Side-chain changes in an antibody Fv against V-type ATP synthase subunit F

The starting design was an antibody Fv modelled against subunit F of a bacterial V-type ATP synthase, with CDR-L1 lying against the target's helices and the heavy chain covering an adjoining loop. All structures and outcomes here were computed rather than measured, with each shift in binding reflecting how a structure prediction model judged that variant's interface.

Target: MKIFCISDNIDTNIGLRLAGVDGIVVHEREEVLKAIEEARKDKELGILIITRKLAQLVPEVIDELKLSASLPLVVEIPDRHLKKDEDNDYITRYVRDSIGIKV

Starting design: VH: QVQLVQSGAEVKKPGASVKVSCKASGYTFTNDFMHWVRQAPGQGLEWMGYIFPGGGITKYAQNFQDRVTMTRDTSISTAYMELSRLRSDDTAVYYCARLLSLLSRDENNYWGQGTTVTVSS VL: DIVMSQSPSSLSASVGDRVTITCKSSQSLFSLLEKDNALAWYQQKPGKSPKLLIYWADNLKSGVPDRFSGSGSGTDFTLTISSLQPEDFATYYCQQYRGGITFGQGTKLEIK

Modelled complex:
């Protein structure tokens, strides 16, 4: 199952890349919409991780994704600046616990 | 070719439970949602919920939330729906189905053959 | 939950007639992501599983005769059979997939 992360900070992105999760760093609503649109083109994408700050920029799109019986499954993660090794453990466990999939 | 093959008909008494199986073939079982839909005699289609076999994530219709459990066994590509505390009005045909996905523009729509569950004293 | 209401509950028509069945949703079915209406139409014959006819409101599934068509947007949708054939005797359901899954109550089409 493929995972992609849209985050508003580089520390989150680095932490997830070390855990083998590809991602992008964006900051504005238009960038978030484009990132979601591009991520949806990947039919193998199973999980879309987004930081809470960015989810709040596109609440209508996030709600639609969460309510549908379709992939990707959306996981909102906290807006924390995380240390490199701490980020890896915490975020990976958070996603796994939220959806019941080993990462 | 996608196939969804369900377990056979069941006759149950009120208060019992029933567990219906749905064996999937012709696609990667863990990549798509499996829905359960029932139809009482002479009535319409009623969505019961789904499971995503890849992670075991479920969502149940509000009317069934306290009585239904959906599970799967990925080693045999089989989904299960268990309905507990059966009542006579649970008499229905129960279907497993792959339904259209909001984020997919294809026309993939597949139904099992249905499993008749009869609940009578 | 998005409630789906069909009308009529049943109707009788003759071979060759034009038949319309309507479906109304309690909320818009327009997907912000797909920029289209997340509505399907099914045909079900006695003892059989439902068969998909129309998806995304107006797209005909491959293998379905072109006398079937779908139209509508937002909250109001219509299934049309332009020239009724004997094999069209069935019950028809609309179904939304914008937010969860819900079905209309069904419309039973009887041939006079």
């Amino acid at each position: 199952m493929k995972i992609f992360c849209i985050s508003d900070n580089i520390d989150t992105n680095i932490g997830l890349r070390l855990a083998g999760v590809d991602g992008i760093v964006v900051h504005e609503r238009e960038e978030v919409l484009k990132a979601i649109e591009e991520a949806r083109k990947d039919k193998e994408l199973g999980i879309l991780i987004i930081t809470r700050k960015l989810a709040q920029l596109v609440p209508e799109v996030i709600d639609e994704l969460k309510l549908s019986a379709s992939l990707p499954l959306v996981v909102e993660i906290p807006d924390r600046h995380l240390k490199k090794d701490e980020d890896n453990d915490y975020i990976t466990r958070y996603v796994r616990d939220s959806i019941g999939i080993k990462v | 070719q996608v196939q969804l093959v369900q377990s056979g008909a069941e006759v149950k008494k009120p208060g019992a439970s029933v567990k219906v199986s749905c064996k999937a073939s012709g696609y990667t079982f863990t990549n798509d949602f499996m829905h359960w839909v029932r139809q009482a005699p002479g009535q319409g289609l009623e969505w019961m919920g789904y499971i995503f076999p890849g992670g075991g994530i479920t969502k149940y219709a509000q009317n069934f939330q306290d009585r239904v459990t959906m599970t799967r066994d990925t080693s045999i590509s089989t989904a299960y729906m268990e309905l507990s505390r059966l009542r006579s009005d649970d008499t229905a045909v129960y279907y497993c189905a792959r339904l259209l996905s909001l984020l997919s523009r294809d026309e993939n729509n597949y139904w099992g053959q249905g499993t008749t569950v009869t609940v009578s004293s | 939950d998005i409630v789906m209401s069909q009308s009529p509950s049943s109707l009788s028509a003759s071979v060759g007639d034009r038949v319309t069945i309507t479906c109304k949703s309690s909320q818009s079915l327009f997907s912000l992501l797909e920029k289209d209406n997340a509505l399907a139409w099914y045909q079900q014959k006695p003892g059989k599983s439902p068969k998909l006819l129309i998806y995304w409101a107006d797209n005909l599934k491959s293998g379905v005769p072109d006398r079937f068509s779908g139209s509508g947007s937002g909250t109001d949708f219509t299934l049309t059979i332009s020239s009724l054939q004997p094999e069209d005797f069935a019950t028809y359901y609309c179904q939304q997939y914008r937010g969860g899954i819900t079905f209309g109550q069904g419309t039973k089409l009887e041939i006079k």

Numbering is sequential along each chain. H: and L: mark the heavy and light chains, and unprefixed residues are the target's.

The light chain converged on Glu64, which took hydrogen bonds from L:Ser31 and the backbone of L:Leu32 and L:Leu33, and formed a salt bridge with L:Arg98. Nearby, L:Glu34 paired with Arg40. H:Phe33, H:Tyr50 and H:Phe52 covered the loop around Ala69 and Leu71, while H:Leu102 and H:Leu103 bridged loop and helices. Each trial was compared with the parent, the best design at that point.

1. L:S31H replaced the CDR-L1 serine that hydrogen-bonded to Glu64. Predicted binding was far weaker. The variant had no reliable pose, but an imidazole ring probably could not stand in for a small hydroxyl so close to the carboxylate.

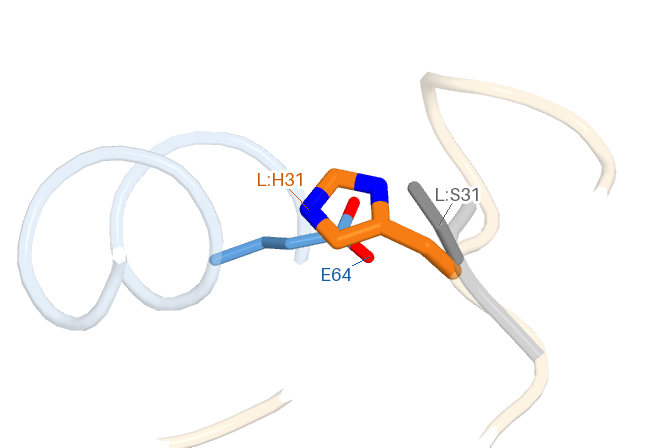
L:S31H beside Glu64, laid onto the parent's pose, with the old side chain gray, the new one orange and target residues blue. Each close-up shows one of several predicted models, with close polar atoms joined by dashes; the description keeps to bonds found in a majority of the models.

2. L:E34W put tryptophan in place of the glutamate salt-bridged to Arg40. It underperformed badly in silico. The complex could not be modelled with confidence; plausibly the rigid indole fitted poorly where a flexible side chain had been.

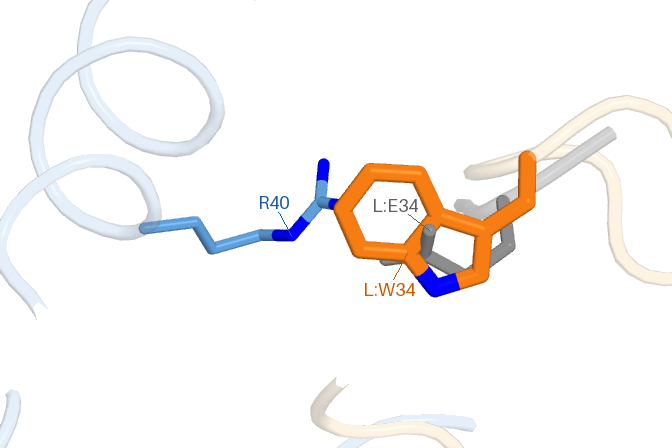
L:E34W beside Arg40, laid onto the parent's pose.

3. L:E34Y exchanged the same partner of Arg40 for tyrosine. Predicted binding was again much weaker, and no dependable pose emerged. Aromatic rings can stack on arginine, but the geometry here apparently did not favor it.

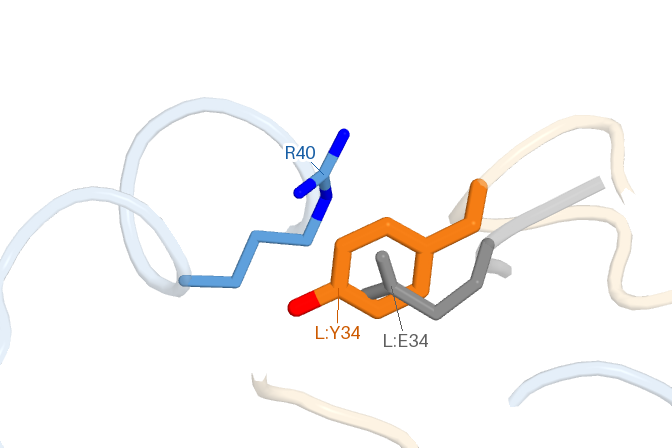
L:E34Y with Arg40.

4. L:L33Y changed the leucine that nestled among Arg40, Val61, Glu64 and Leu65. The variant underperformed the parent in silico by a wide margin. Its placement was uncertain, though a phenol ring may simply have been too broad for this patch between the helices.

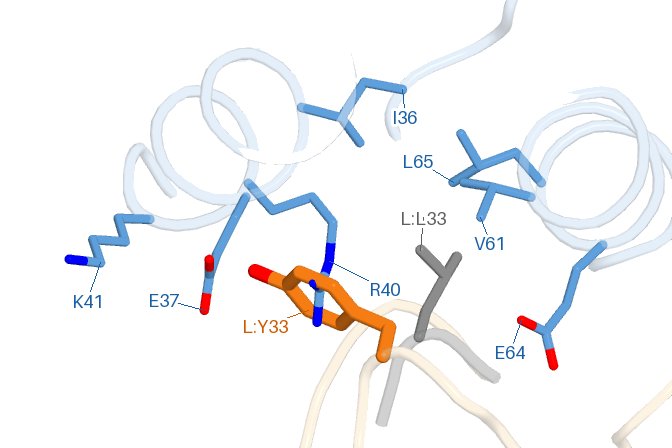
L:L33Y on the parent's pose, among residues including Arg40, Val61, Glu64 and Leu65.

5. L:L32N substituted asparagine for the leucine that rested on Glu60 and bonded to Glu64 through its backbone. Much weaker predicted binding followed. With no trustworthy pose to inspect, one can only suggest that the shorter, polar amide gave up packing or unsettled CDR-L1.

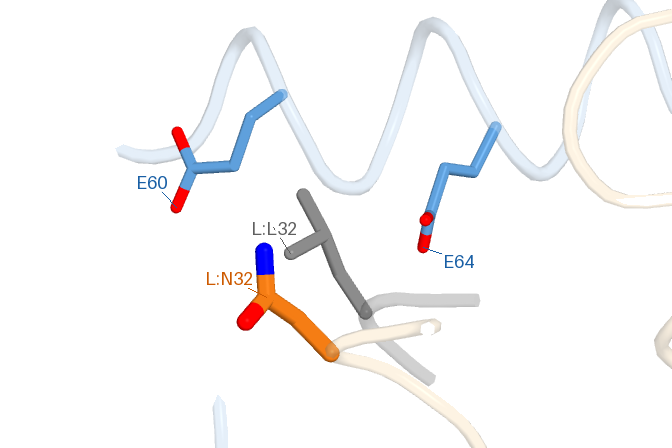
L:L32N with Glu60 and Glu64.

6. H:N31Y/L:E34W changed a CDR-H1 asparagine that grazed Leu71, along with the glutamate paired with Arg40. The pair underperformed severely in silico and gave no convincing pose. The tryptophan had been very costly alone, so all that could be said of the tyrosine was that it did not rescue it.

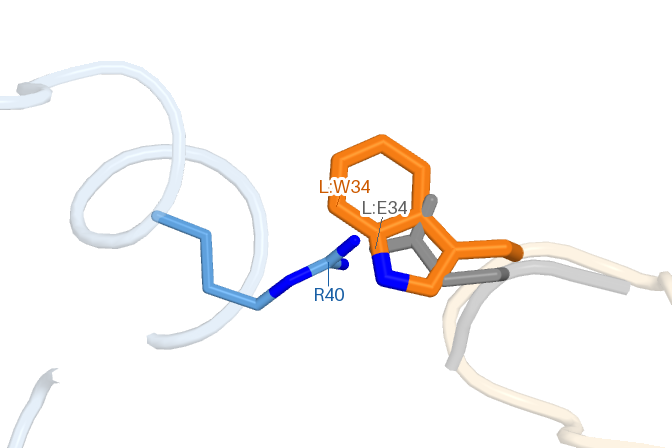
The L:E34W change of this pair beside Arg40, laid onto the parent's pose.

7. H:F33L shrank the CDR-H1 residue lying across Ala69, Ser70, Leu71 and Leu73. Predicted binding was far stronger, and this variant became the parent. Leucine let go of Leu73 but kept the loop contacts, while H:Phe52 reached Gly46 and L:Ile101 met Ala69. The smaller side chain probably let its neighbors settle closer to the target.

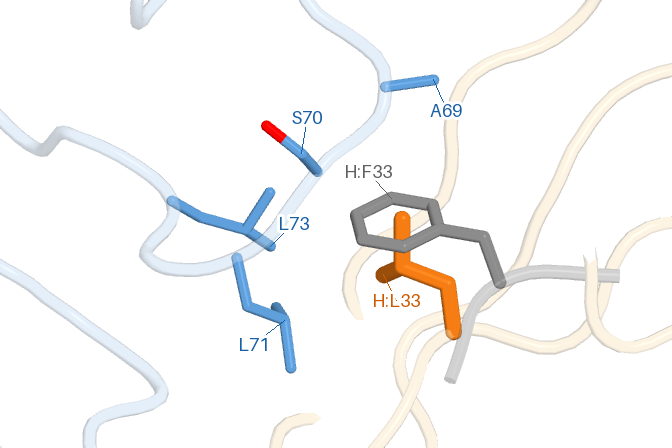
H:F33L with Ala69, Ser70, Leu71 and Leu73.

8. L:L33D placed aspartate where leucine contacted Arg40, Val61, Glu64 and Leu65. Against the new parent, it underperformed heavily in silico. No pose was well defined. A carboxylate would probably be expensive to bury against hydrophobic residues, particularly next to acidic Glu64.

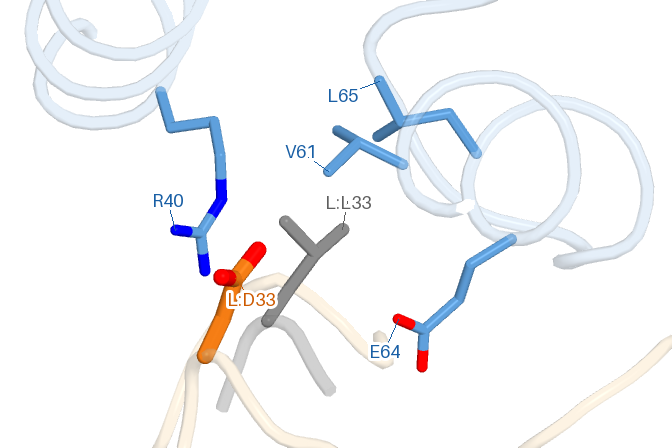
L:L33D on the parent's pose, with Arg40, Val61, Glu64 and Leu65.

9. H:L102Y enlarged the CDR-H3 leucine that leaned on Glu64 and Ser68. Predicted binding was essentially unchanged, and the parent stayed. Tyrosine kept both partners, suggesting room for a ring. Added packing elsewhere, including H:Tyr50 on Leu73, brought no evident benefit.

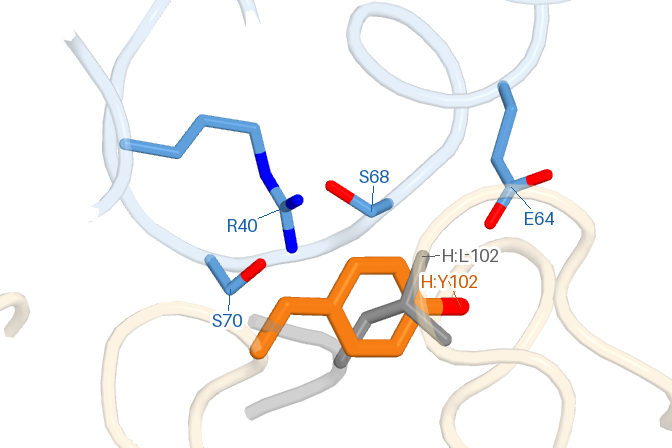
H:L102Y with Arg40, Glu64, Ser68 and Ser70.

10. H:D32F/H:L103T replaced an aspartate that just brushed Leu71 and a leucine set against Arg40 and Leu65. The pair outperformed the parent in silico, and both changes were carried forward. H:Thr103 hydrogen-bonded to the Leu71 backbone and H:Leu102 gained a backbone hydrogen bond with Arg40, although L:Leu33 lost Val61. H:Phe32 remained peripheral. The new polar contacts may have helped, but neither change was tested alone.

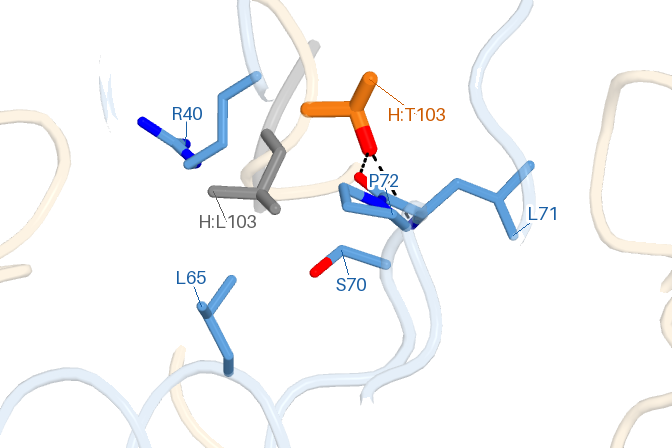
H:L103T with Arg40, Leu65, Ser70, Leu71 and Pro72.

11. L:E34M swapped the glutamate salt-bridged to Arg40 for methionine. Predicted binding grew stronger, making this the parent. Methionine lay against Arg40, H:Thr103 packed there too and took over the backbone hydrogen bond from H:Leu102, and L:Leu33 regained Val61. Heavy-chain contacts from H:Ile57 to Ile99 and H:Ser101 to Ser70 lapsed. A slim, flexible, neutral side chain seemed to suit Arg40 better than a charge or a ring.

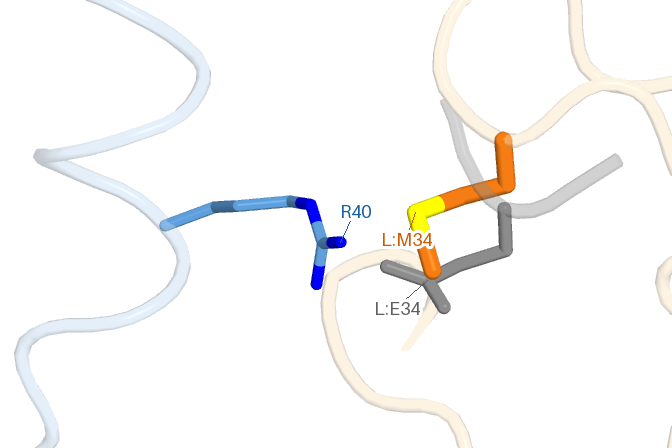
L:E34M with Arg40.

12. H:T103Y/L:L32S altered the threonine linking Arg40 to the Leu71 backbone and the leucine touching Glu60 and Glu64. In silico, the variant greatly underperformed. Tyrosine lay on Leu65, Ser68 and Ser70 without the threonine's hydrogen bonds, and serine found no lasting partner. L:Leu33 also lost its packing on Arg40 and Leu65 and its bond to Glu64. Either change could have loosened CDR-L1.

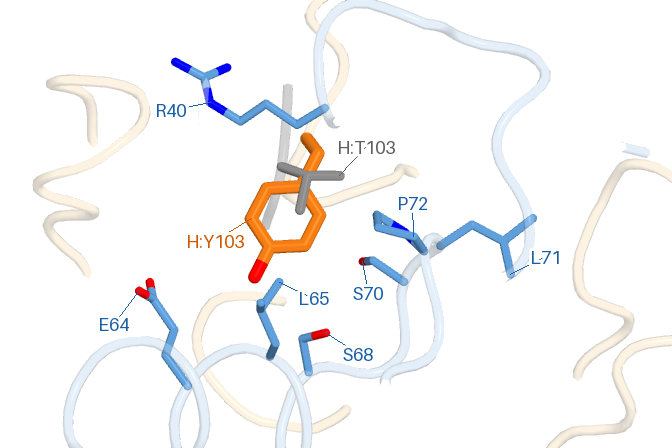
H:T103Y among residues including Arg40, Leu65, Ser68, Ser70 and Leu71.

13. H:H35M replaced a CDR-H1 histidine in marginal contact with Ala69. Predicted binding held about level, so the change was not kept. Methionine made fuller contact with Ala69, perhaps redundantly, since other binder residues already covered that small side chain.

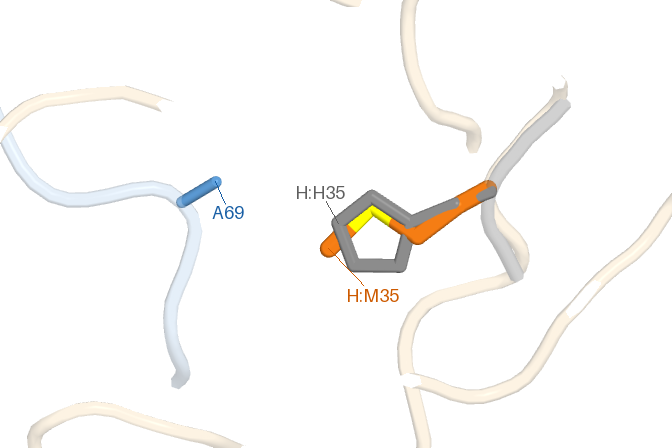
H:H35M with Ala69.

14. L:S31Y put tyrosine at the serine hydrogen-bonded to Glu64. The result was far weaker predicted binding. The ring only skimmed Arg40 and Glu64, while H:Leu102 came off Glu64, L:Leu32 came off Glu60 and H:Thr103 lost its backbone bond with Arg40. New heavy-chain contacts at Met1 and Leu73 did not compensate. As with histidine, the site appeared too tight for a ring.

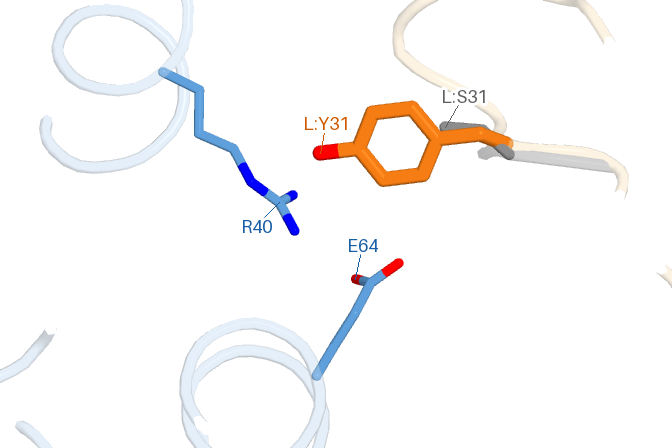
L:S31Y with Arg40 and Glu64, the parent laid onto the variant's pose.

15. L:M34D exchanged the methionine lying against Arg40 for aspartate. It underperformed the parent in silico. Aspartate formed a salt bridge with Arg40, but the backbone bond between that arginine and H:Thr103 disappeared. Both acids had now trailed methionine, suggesting that packing was worth more here than charge pairing.

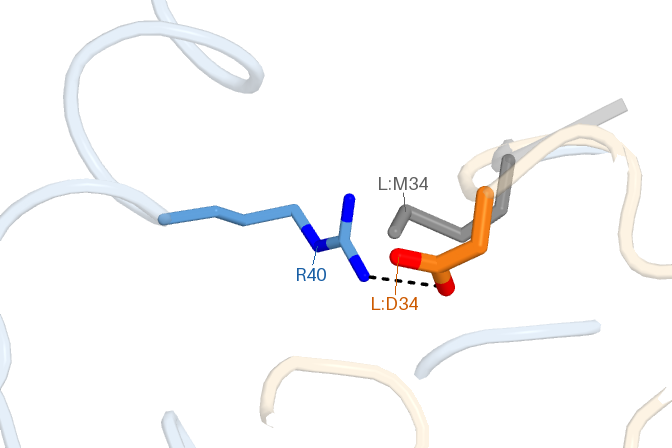
L:M34D with Arg40.

16. L:R98Y changed the CDR-L3 arginine that both packed against Glu64 and salt-bridged to it. Predicted binding was comparable, and the parent was retained. Tyrosine preserved the packing, implying that this ion pair was dispensable.

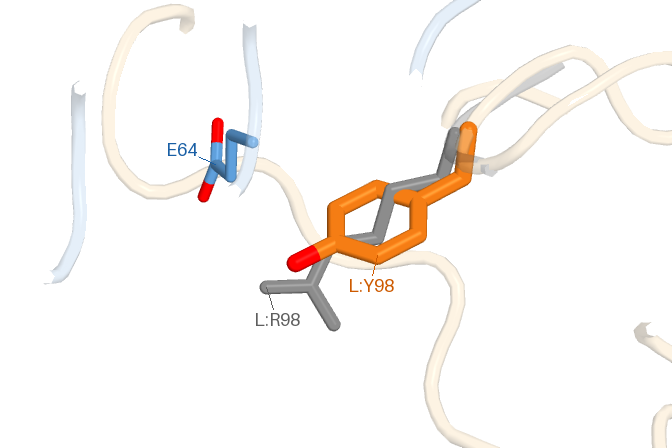
L:R98Y with Glu64.

17. L:L33M substituted methionine for the leucine seated on Arg40, Val61 and Leu65. The variant performed on a par with the parent in silico and was not adopted. Methionine reproduced those contacts and the backbone bond to Glu64, so a nonaromatic hydrophobic residue of similar size seemed sufficient.

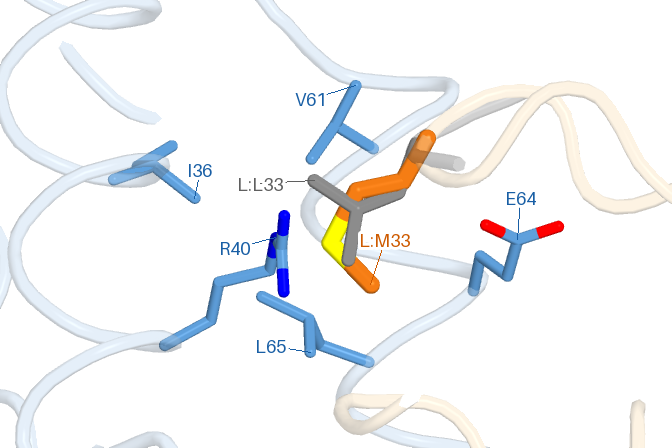
L:L33M with Ile36, Arg40, Val61, Glu64 and Leu65.

18. H:G54E/L:L33R changed a CDR-H2 glycine at the fringe of Met1, together with the leucine on Arg40, Val61 and Leu65. Predicted binding was much weaker. H:Glu54 packed against Met1, while L:Arg33 left Val61 and Leu65, salt-bridged to Glu37 and sat against the like-charged Arg40. H:Thr103 lost hold of Arg40, and L:Leu32 lost its bond to Glu64. The arginine was the likelier cause, though it was not tested alone.

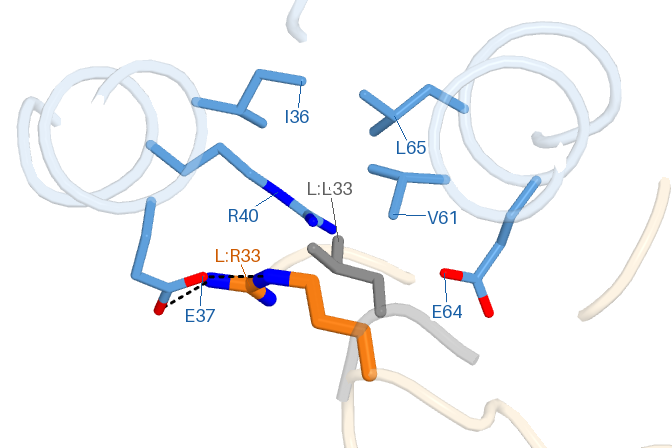
L:L33R with Ile36, Glu37, Arg40, Val61, Glu64 and Leu65.

The best design overall was that of trial 11, carrying H:D32F/H:F33L/H:L103T/L:E34M. Its interface was confidently modelled, and its predicted binding was far stronger than that of the start.

Final design: VH: QVQLVQSGAEVKKPGASVKVSCKASGYTFTNFLMHWVRQAPGQGLEWMGYIFPGGGITKYAQNFQDRVTMTRDTSISTAYMELSRLRSDDTAVYYCARLLSLTSRDENNYWGQGTTVTVSS VL: DIVMSQSPSSLSASVGDRVTITCKSSQSLFSLLMKDNALAWYQQKPGKSPKLLIYWADNLKSGVPDRFSGSGSGTDFTLTISSLQPEDFATYYCQQYRGGITFGQGTKLEIK

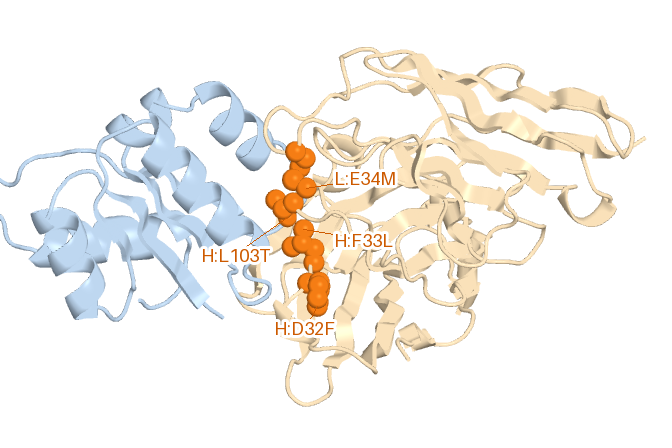
The final complex, with the target pale blue, the binder pale orange and side chains that differ from the start as orange spheres.

On the target's helices, the predictions favored a closely fitted CDR-L1: a small hydroxyl at L:31 for Glu64, leucine at L:32 over Glu60, and leucine or methionine at L:33 against Arg40, Val61 and Leu65, with the backbone bonds to Glu64 intact. Salt bridges seemed to matter less than fit, since methionine at L:34 surpassed both acids and tyrosine could replace arginine at L:98.

Over the loop from Ala69 to Leu71, they favored leucine over phenylalanine at H:33, flanked by H:Tyr50 and H:Phe52. Threonine at H:103, bonding to Arg40 and the Leu71 backbone, was favored in company with phenylalanine at H:32, while H:102 tolerated tyrosine and H:35 methionine. By these predictions, the things to avoid were rings at L:31, L:33 or L:34, charge at L:33, and small polar residues at L:32.